# Fitting a minibinder to a biotin/lipoyl-containing protein

How does a helical binder grip strands and loops that mix greasy side chains with polar backbone? It must cover nonpolar surface while compensating any polar groups it cuts off from water. The target posing this problem is a biotin/lipoyl-containing protein from Intrasporangium.

Target sequence: MPRETLRRTPTARRLPAHVSGGAGAAGASRAADSTDRRVTAPFAGIVVPVVRVGDDVTPGQVVATIEAIKMEAAIMSPWAGTVARLVVAAHQPVEGGDVIAELR

Starting binder: QNYFYFIFNNGVDSFDAEKVEKYFKEYLKEAGSEEEKELAKQIIKAAKPFRDIKDPSERKIIFEFIQYLIEQLIALKLKNQ

Backbone model:
Amino acid sequence: MPRETLRRTPTARRLPAHVSGGAGAAGASRAADSTDRRVTAPFAGIVVPVVRVGDDVTPGQVVATIEAIKMEAAIMSPWAGTVARLVVAAHQPVEGGDVIAELR
Amino acid sequence: QNYFYFIFNNGVDSFDAEKVEKYFKEYLKEAGSEEEKELAKQIIKAAKPFRDIKDPSERKIIFEFIQYLIEQLIALKLKNQ
């Protein structure tokens, strides 16, 4: 079994195709400021969300736990908001930088 | 007090987990909030096995785990002054 991991870094995570739509959106507020509201995994591990879609969260509130090296850490929300999506299922393996949740 | 500058500058290959463990054991002797003490204890616990771990990917995870905990501790200290 080849254990050589395919290193295809999908940096296509954060800004999907704003590129063409808003030609010269000068001064106007962008319709989608929500791209800065992604809660991501800090490192590789097993994630268990502790919030549900529709829950309100405050900055510093734990939204998931992540397990690695036989230890657990909290993944905290940097922002206030409402959970719009849970991107991961319970006990899902993730890599660092993977999106866990999106807030609105 | 920005001990992290030397820890993270050269990545996992030059990471000195023994220095990190020693630093945070001394940190625990100082007064601090219970949250700060808990994070320090976690950092120590994560650092102890590092020198015995040979798998490069596992070493990387431990390094990143410790980095994350230290970042949380810094944020907590700034909040508490």

All structures and binding effects here are computed predictions, not experimental results.

Each round makes swaps in the parent, the best design so far. Residues belong to the binder unless introduced as the target's.

## Round 1: Gln42Tyr, Ile62Val, Phe65Val, Tyr68Ser

Problem: What follows from tyrosine in place of Gln42 (helix 3), with valines in place of Ile62 and Phe65 and serine in place of Tyr68 (helix 4)?

Solution: The set is predicted to destabilize the complex greatly, leaving no reliable pose. Phe65 covered target Phe43, Ile69 and Met71, while Gln42 and Tyr68 hydrogen-bonded to target backbone. Shrinking both rings plausibly removes important packing.

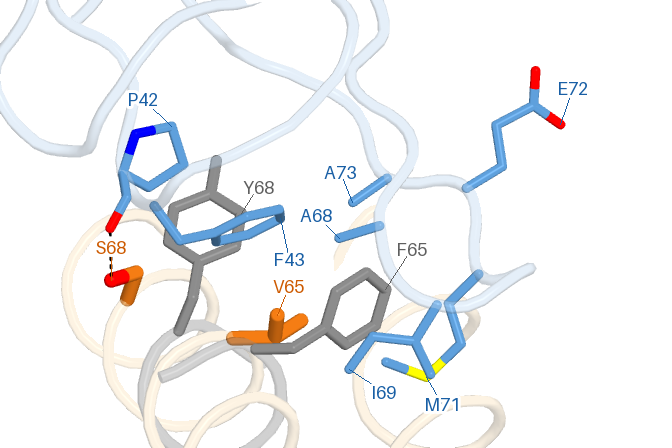
Phe65Val and Tyr68Ser near target Phe43 and Met71, with old side chains gray, new ones orange and target residues blue. The close-ups each come from a single predicted structure, whose polar contacts are dashed; a bond that most other predictions lack is treated as absent in the text.

## Round 2: Phe65Met, Tyr68His

Problem: What about methionine in place of Phe65 and histidine in place of Tyr68?

Solution: The modelled interaction gets weaker. His68 keeps the bond to target Ala74, and Gln72 adds another, but position 65 loses target Ile69, Glu72 and Ala73. Reduced packing may outweigh the gain.

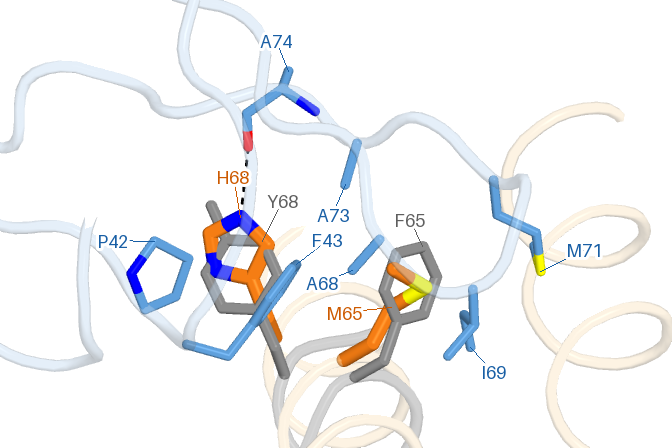
Phe65Met and Tyr68His beside target Phe43, Met71 and Ala74.

## Round 3: Ala31Val, Phe65Met

Problem: And methionine in place of Phe65 with valine in place of loop residue Ala31?

Solution: This pair is predicted to improve binding and is carried forward. Met65 again covers less than phenylalanine, and position 31 stays off the interface. However, the binder shifts and Tyr68 gains a possibly helpful bond to target Met76's backbone.

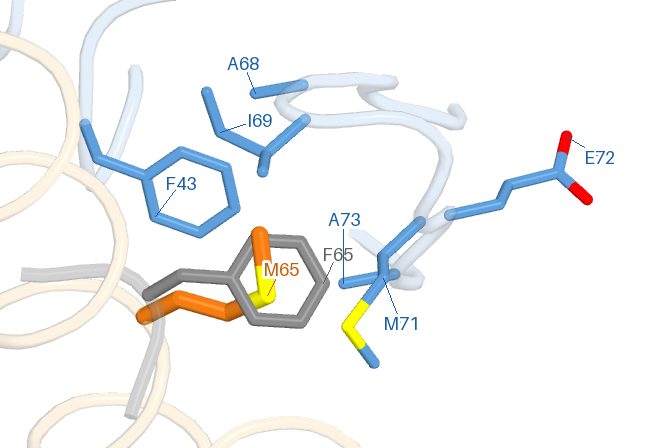
Phe65Met among target Phe43, Ala68 and Met71.

## Round 4: Ala46Met, Tyr68Ala

Problem: How do methionine in place of Ala46 (helix 3) and alanine in place of Tyr68 fare?

Solution: They are expected to reduce affinity sharply, and placement becomes uncertain. Alanine cannot reproduce tyrosine's bonds to target Ala74 and Met76, and Met46 might crowd target Met71.

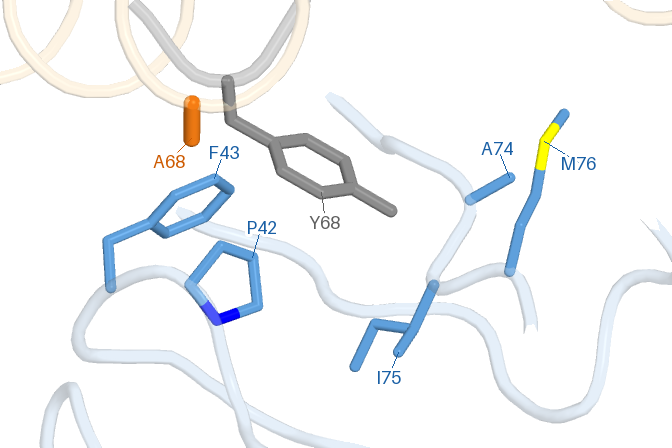
Tyr68Ala near target Pro42, Ala74 and Met76.

## Round 5: Gln42Lys, Tyr68His

Problem: What comes of lysine in place of Gln42 and histidine in place of Tyr68?

Solution: Predicted binding hardly changes, so the parent stays. Lys42 preserves the bond to target Glu72's backbone. His68 loses target Met76, perhaps offset by Gln72 bonding to target Ala74.

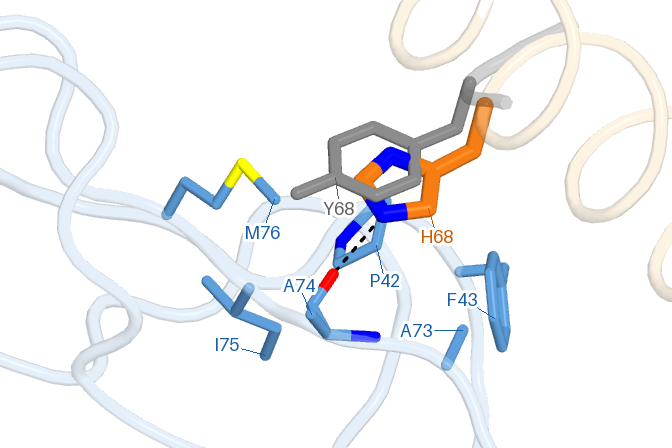
Tyr68His beside target Phe43, Ala74 and Met76.

## Round 6: Lys45His, Glu58Asp

Problem: Do histidine in place of Lys45 (helix 3) and aspartate in place of Glu58 (helix 4) matter?

Solution: The modelled interaction holds about level, and neither is kept. They still touch target Met71 and Ile69 respectively, while Gln42 loses its hydrogen bond at little apparent cost.

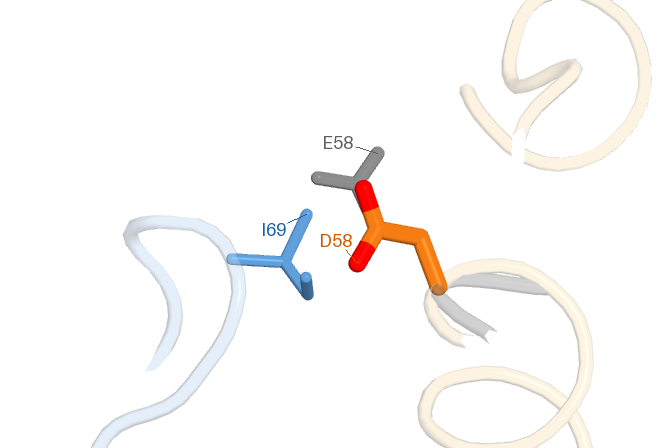
Glu58Asp by target Ile69, with the old binder overlaid on the new pose.

## Round 7: Ile61Leu, Ile62Pro, Glu64Asp, Met65Ile

Problem: What if helix 4 carries leucine, proline, aspartate and isoleucine in place of Ile61, Ile62, Glu64 and Met65?

Solution: This is predicted to impair binding severely. Position 65 leaves target Met71, and Tyr68 loses its bond to target Met76. Proline, lacking a backbone NH, may distort the helix.

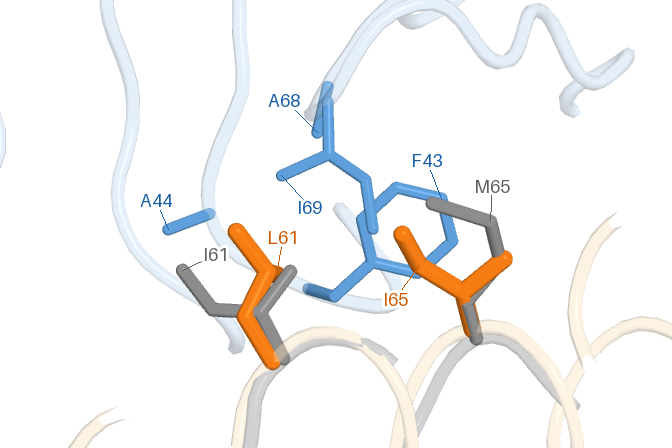
Ile61Leu and Met65Ile near target Phe43 and Ile69, with the binders overlaid.

## Round 8: Gln42Phe, Glu58Pro

Problem: How about phenylalanine in place of Gln42 and proline in place of Glu58?

Solution: The modelled interaction gets much weaker. Phe42 gains packing but cannot hydrogen-bond to target Glu72, and Pro58 only grazes target Ile69. Either loss could contribute.

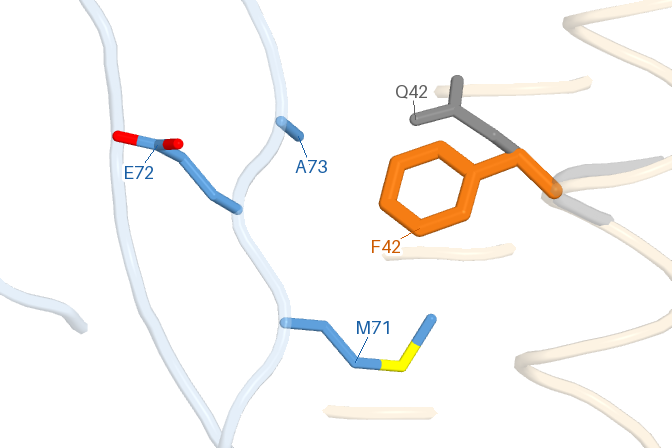
Gln42Phe beside target Met71, Glu72 and Ala73.

## Round 9: Lys45Met, Glu58Ile, Ile61Ser, Gln72Leu

Problem: What happens with methionine, isoleucine, serine and leucine in place of Lys45, Glu58, Ile61 and Gln72?

Solution: Expected affinity falls steeply, and no dependable pose emerges. Ile61 lay against target Ala44 and Ile69, a nonpolar patch that small, polar serine probably suits poorly, though that swap is not isolated.

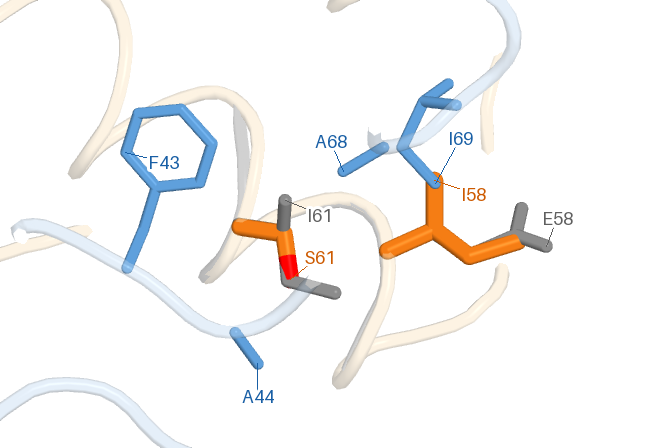
Ile61Ser and Glu58Ile, overlaid on the earlier pose, near target Ala44 and Ile69.

## Round 10: Ile61Pro, Tyr68Phe

Problem: What do proline in place of Ile61 and phenylalanine in place of Tyr68 do?

Solution: They are predicted to destabilize the complex markedly, leaving its arrangement unresolved. Proline may disrupt helix 4, and phenylalanine lacks tyrosine's hydroxyl for bonding to target backbone.

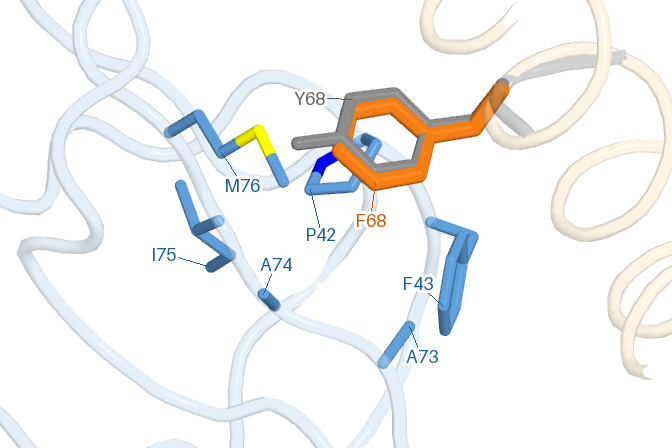
Tyr68Phe, overlaid on the earlier pose, near target Ala74 and Met76.

## Round 11: Pro49Lys, Glu58Asp

Problem: What results from lysine in place of Pro49 (helix 3) and aspartate in place of Glu58?

Solution: The pair is expected to enhance affinity and joins the parent. Unlike proline, Lys49 reaches target Ile69 and Met71, presumably with its hydrocarbon stem. Asp58 stays against target Ile69, Ile53 joins it, and Lys79 bonds to target Pro59's backbone. Asp58 also appeared in neutral round 6, hinting that Lys49 matters more.

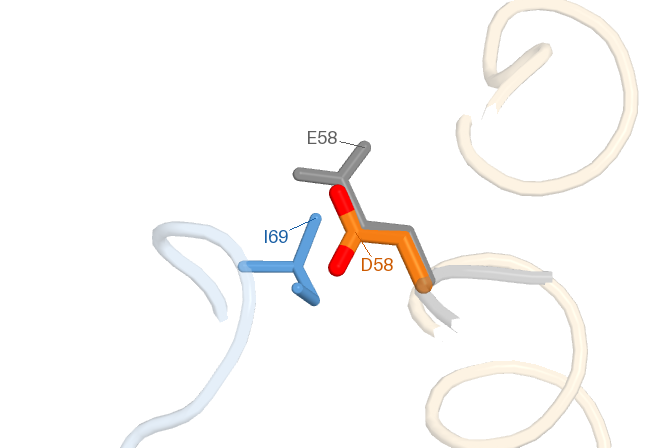
Glu58Asp beside target Ile69, with the binders overlaid.

## Round 12: Tyr5Glu, Lys79Leu

Problem: What about glutamate in place of Tyr5 (helix 1) and leucine in place of Lys79 (helix 4)?

Solution: Computed binding is essentially unchanged, and the parent stands. Contacts with target Thr5 and Arg7 vanish, as does the bond to target Pro59, suggesting these are dispensable.

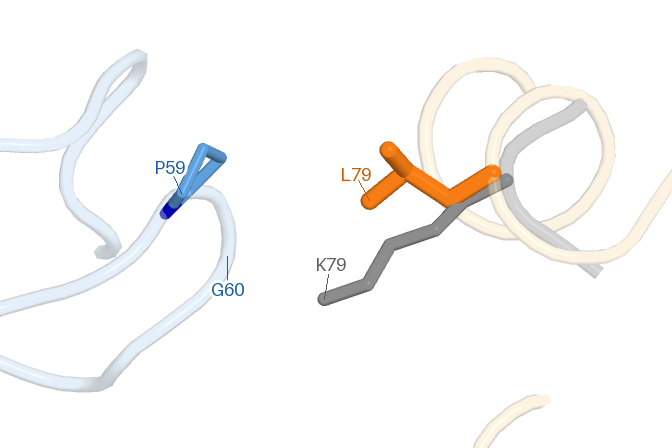
Lys79Leu near target Pro59 and Gly60.

## Round 13: Leu69Ala, Lys79Met

Problem: How does helix 4 take alanine in place of Leu69 and methionine in place of Lys79?

Solution: Predicted binding suffers badly. Local contacts hardly explain it: Leu69 only brushed target Ala73, and Met79 trades a seemingly dispensable bond for packing. The shifted pose, which costs Gln42 its bond and Ile53 its packing, may matter.

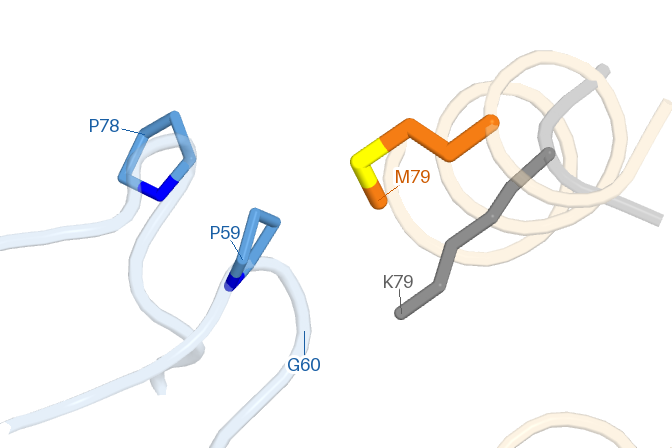
Lys79Met near target Pro59 and Pro78.

## Round 14: Tyr5Leu, Ile62Leu, Glu64Gly, Lys77Phe

Problem: What follows from leucines in place of Tyr5 and Ile62, glycine in place of Glu64 and phenylalanine in place of Lys77?

Solution: Modelled stability stays similar, and nothing is adopted. Contacts with the target's N-terminal stretch fade and position 62 loosens, while Met65 regains target Ala68, possibly compensating.

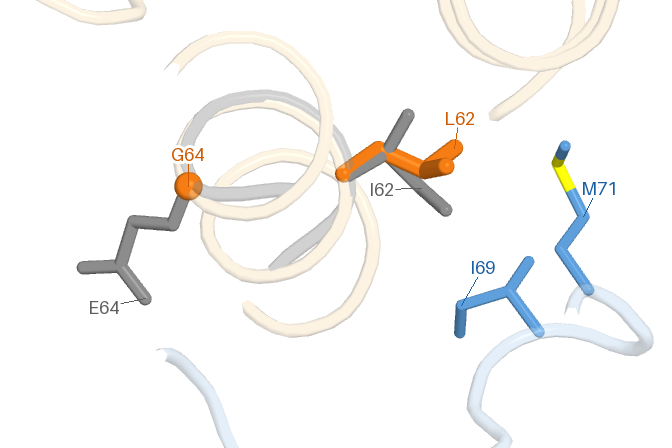
Ile62Leu and Glu64Gly with target Ile69 and Met71, the binders overlaid.

## Round 15: Asn9Gln, Ile61Val

Problem: Do glutamine in place of Asn9 (helix 1) and valine in place of Ile61 matter?

Solution: Expected affinity barely moves, so the parent remains. Position 9 stays off the interface. Valine only skims target Ala44 and Ile69, so modest trimming seems tolerable.

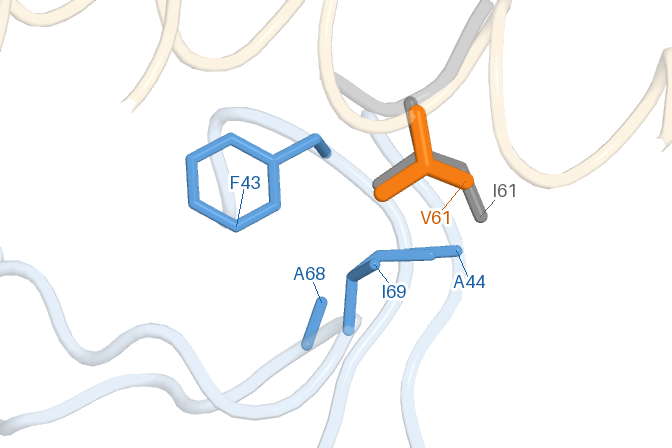
Ile61Val among target Phe43, Ala44 and Ile69.

## Round 16: Glu64Leu, Met65Thr, Glu71Arg, Ala75Gly

Problem: What if helix 4 has leucine, threonine, arginine and glycine in place of Glu64, Met65, Glu71 and Ala75?

Solution: The modelled interaction gets far weaker, with no trustworthy pose. Threonine probably cannot span target Phe43 and Met71 as methionine did, and glycine may loosen the helix.

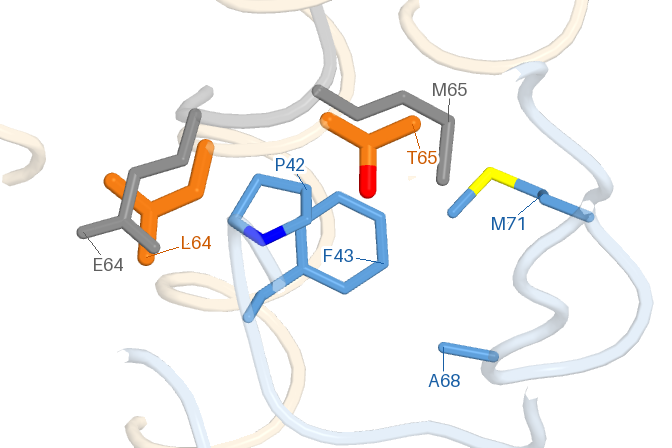
Met65Thr and Glu64Leu near target Phe43 and Met71.

## Round 17: Gln42Ile, Ile61Ala

Problem: How do isoleucine in place of Gln42 and alanine in place of Ile61 fare?

Solution: They are predicted to impair binding heavily. Backbone bonds to target Glu72 and Met76 disappear, and Ala61 falls short of target Ala44. These losses may compound.

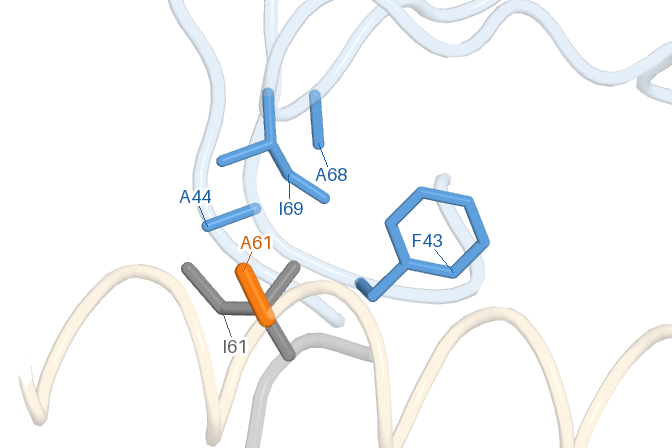
Ile61Ala beside target Ala44 and Ile69.

## Round 18: Ile53Leu, Tyr68His, Leu69Asn, Ala75Met

Problem: What comes of leucine in place of loop residue Ile53, with histidine, asparagine and methionine in place of Tyr68, Leu69 and Ala75?

Solution: The set is predicted to stabilize the complex and is kept. Met75 reaches target Met76 and Pro78, which alanine did not, and Leu39 also settles against target Met76. Positions 53 and 69 keep their contacts. Added nonpolar packing may outweigh one bond lost at position 68 and another at Gln42.

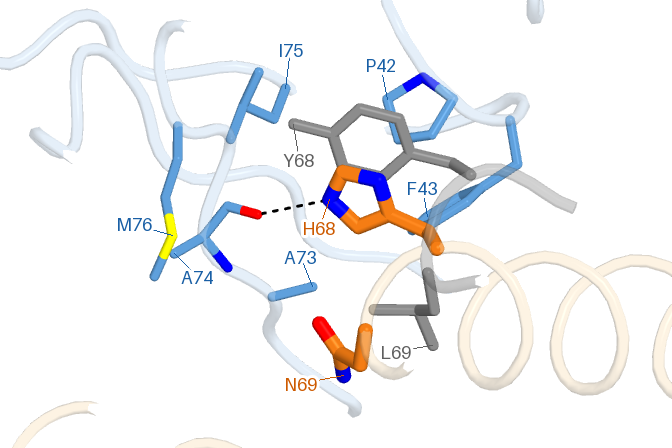
Tyr68His and Leu69Asn near target Phe43, Ala73 and Ala74.

## What this target wants

The best design comes from round 18, with far stronger predicted binding than the start. It carries Val31, Lys49, Leu53, Asp58, Met65, His68, Asn69 and Met75.

Final binder: QNYFYFIFNNGVDSFDAEKVEKYFKEYLKEVGSEEEKELAKQIIKAAKKFRDLKDPSDRKIIFEMIQHNIEQLIMLKLKNQ

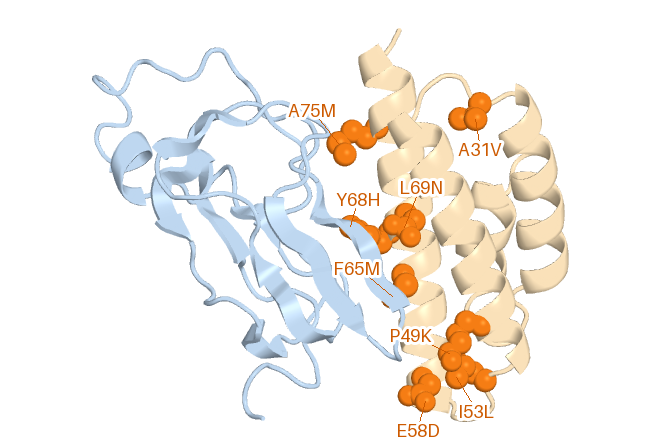
The final complex, with the target pale blue, the binder pale orange and changed side chains as orange spheres.

The predictions favor broad nonpolar coverage. Ile61 and Met65 cover target Phe43; Leu53, Asp58, Ile61 and Ile62 surround target Ile69; Lys45, Lys49 and Met65 meet target Met71; and Leu39, Met75 and Leu76 enclose target Met76. Sizeable hydrophobic side chains or long lysine stems suit most of these positions.

They also favor hydrogen bonds to the target's strand backbone, from tyrosine or histidine at 68 and glutamine at 72. Although swaps came in groups, the predictions argue against new prolines in helix 4, branched valine, isoleucine or threonine at 65, very small residues at 61, and side chains at 68 that cannot both pack and hydrogen-bond.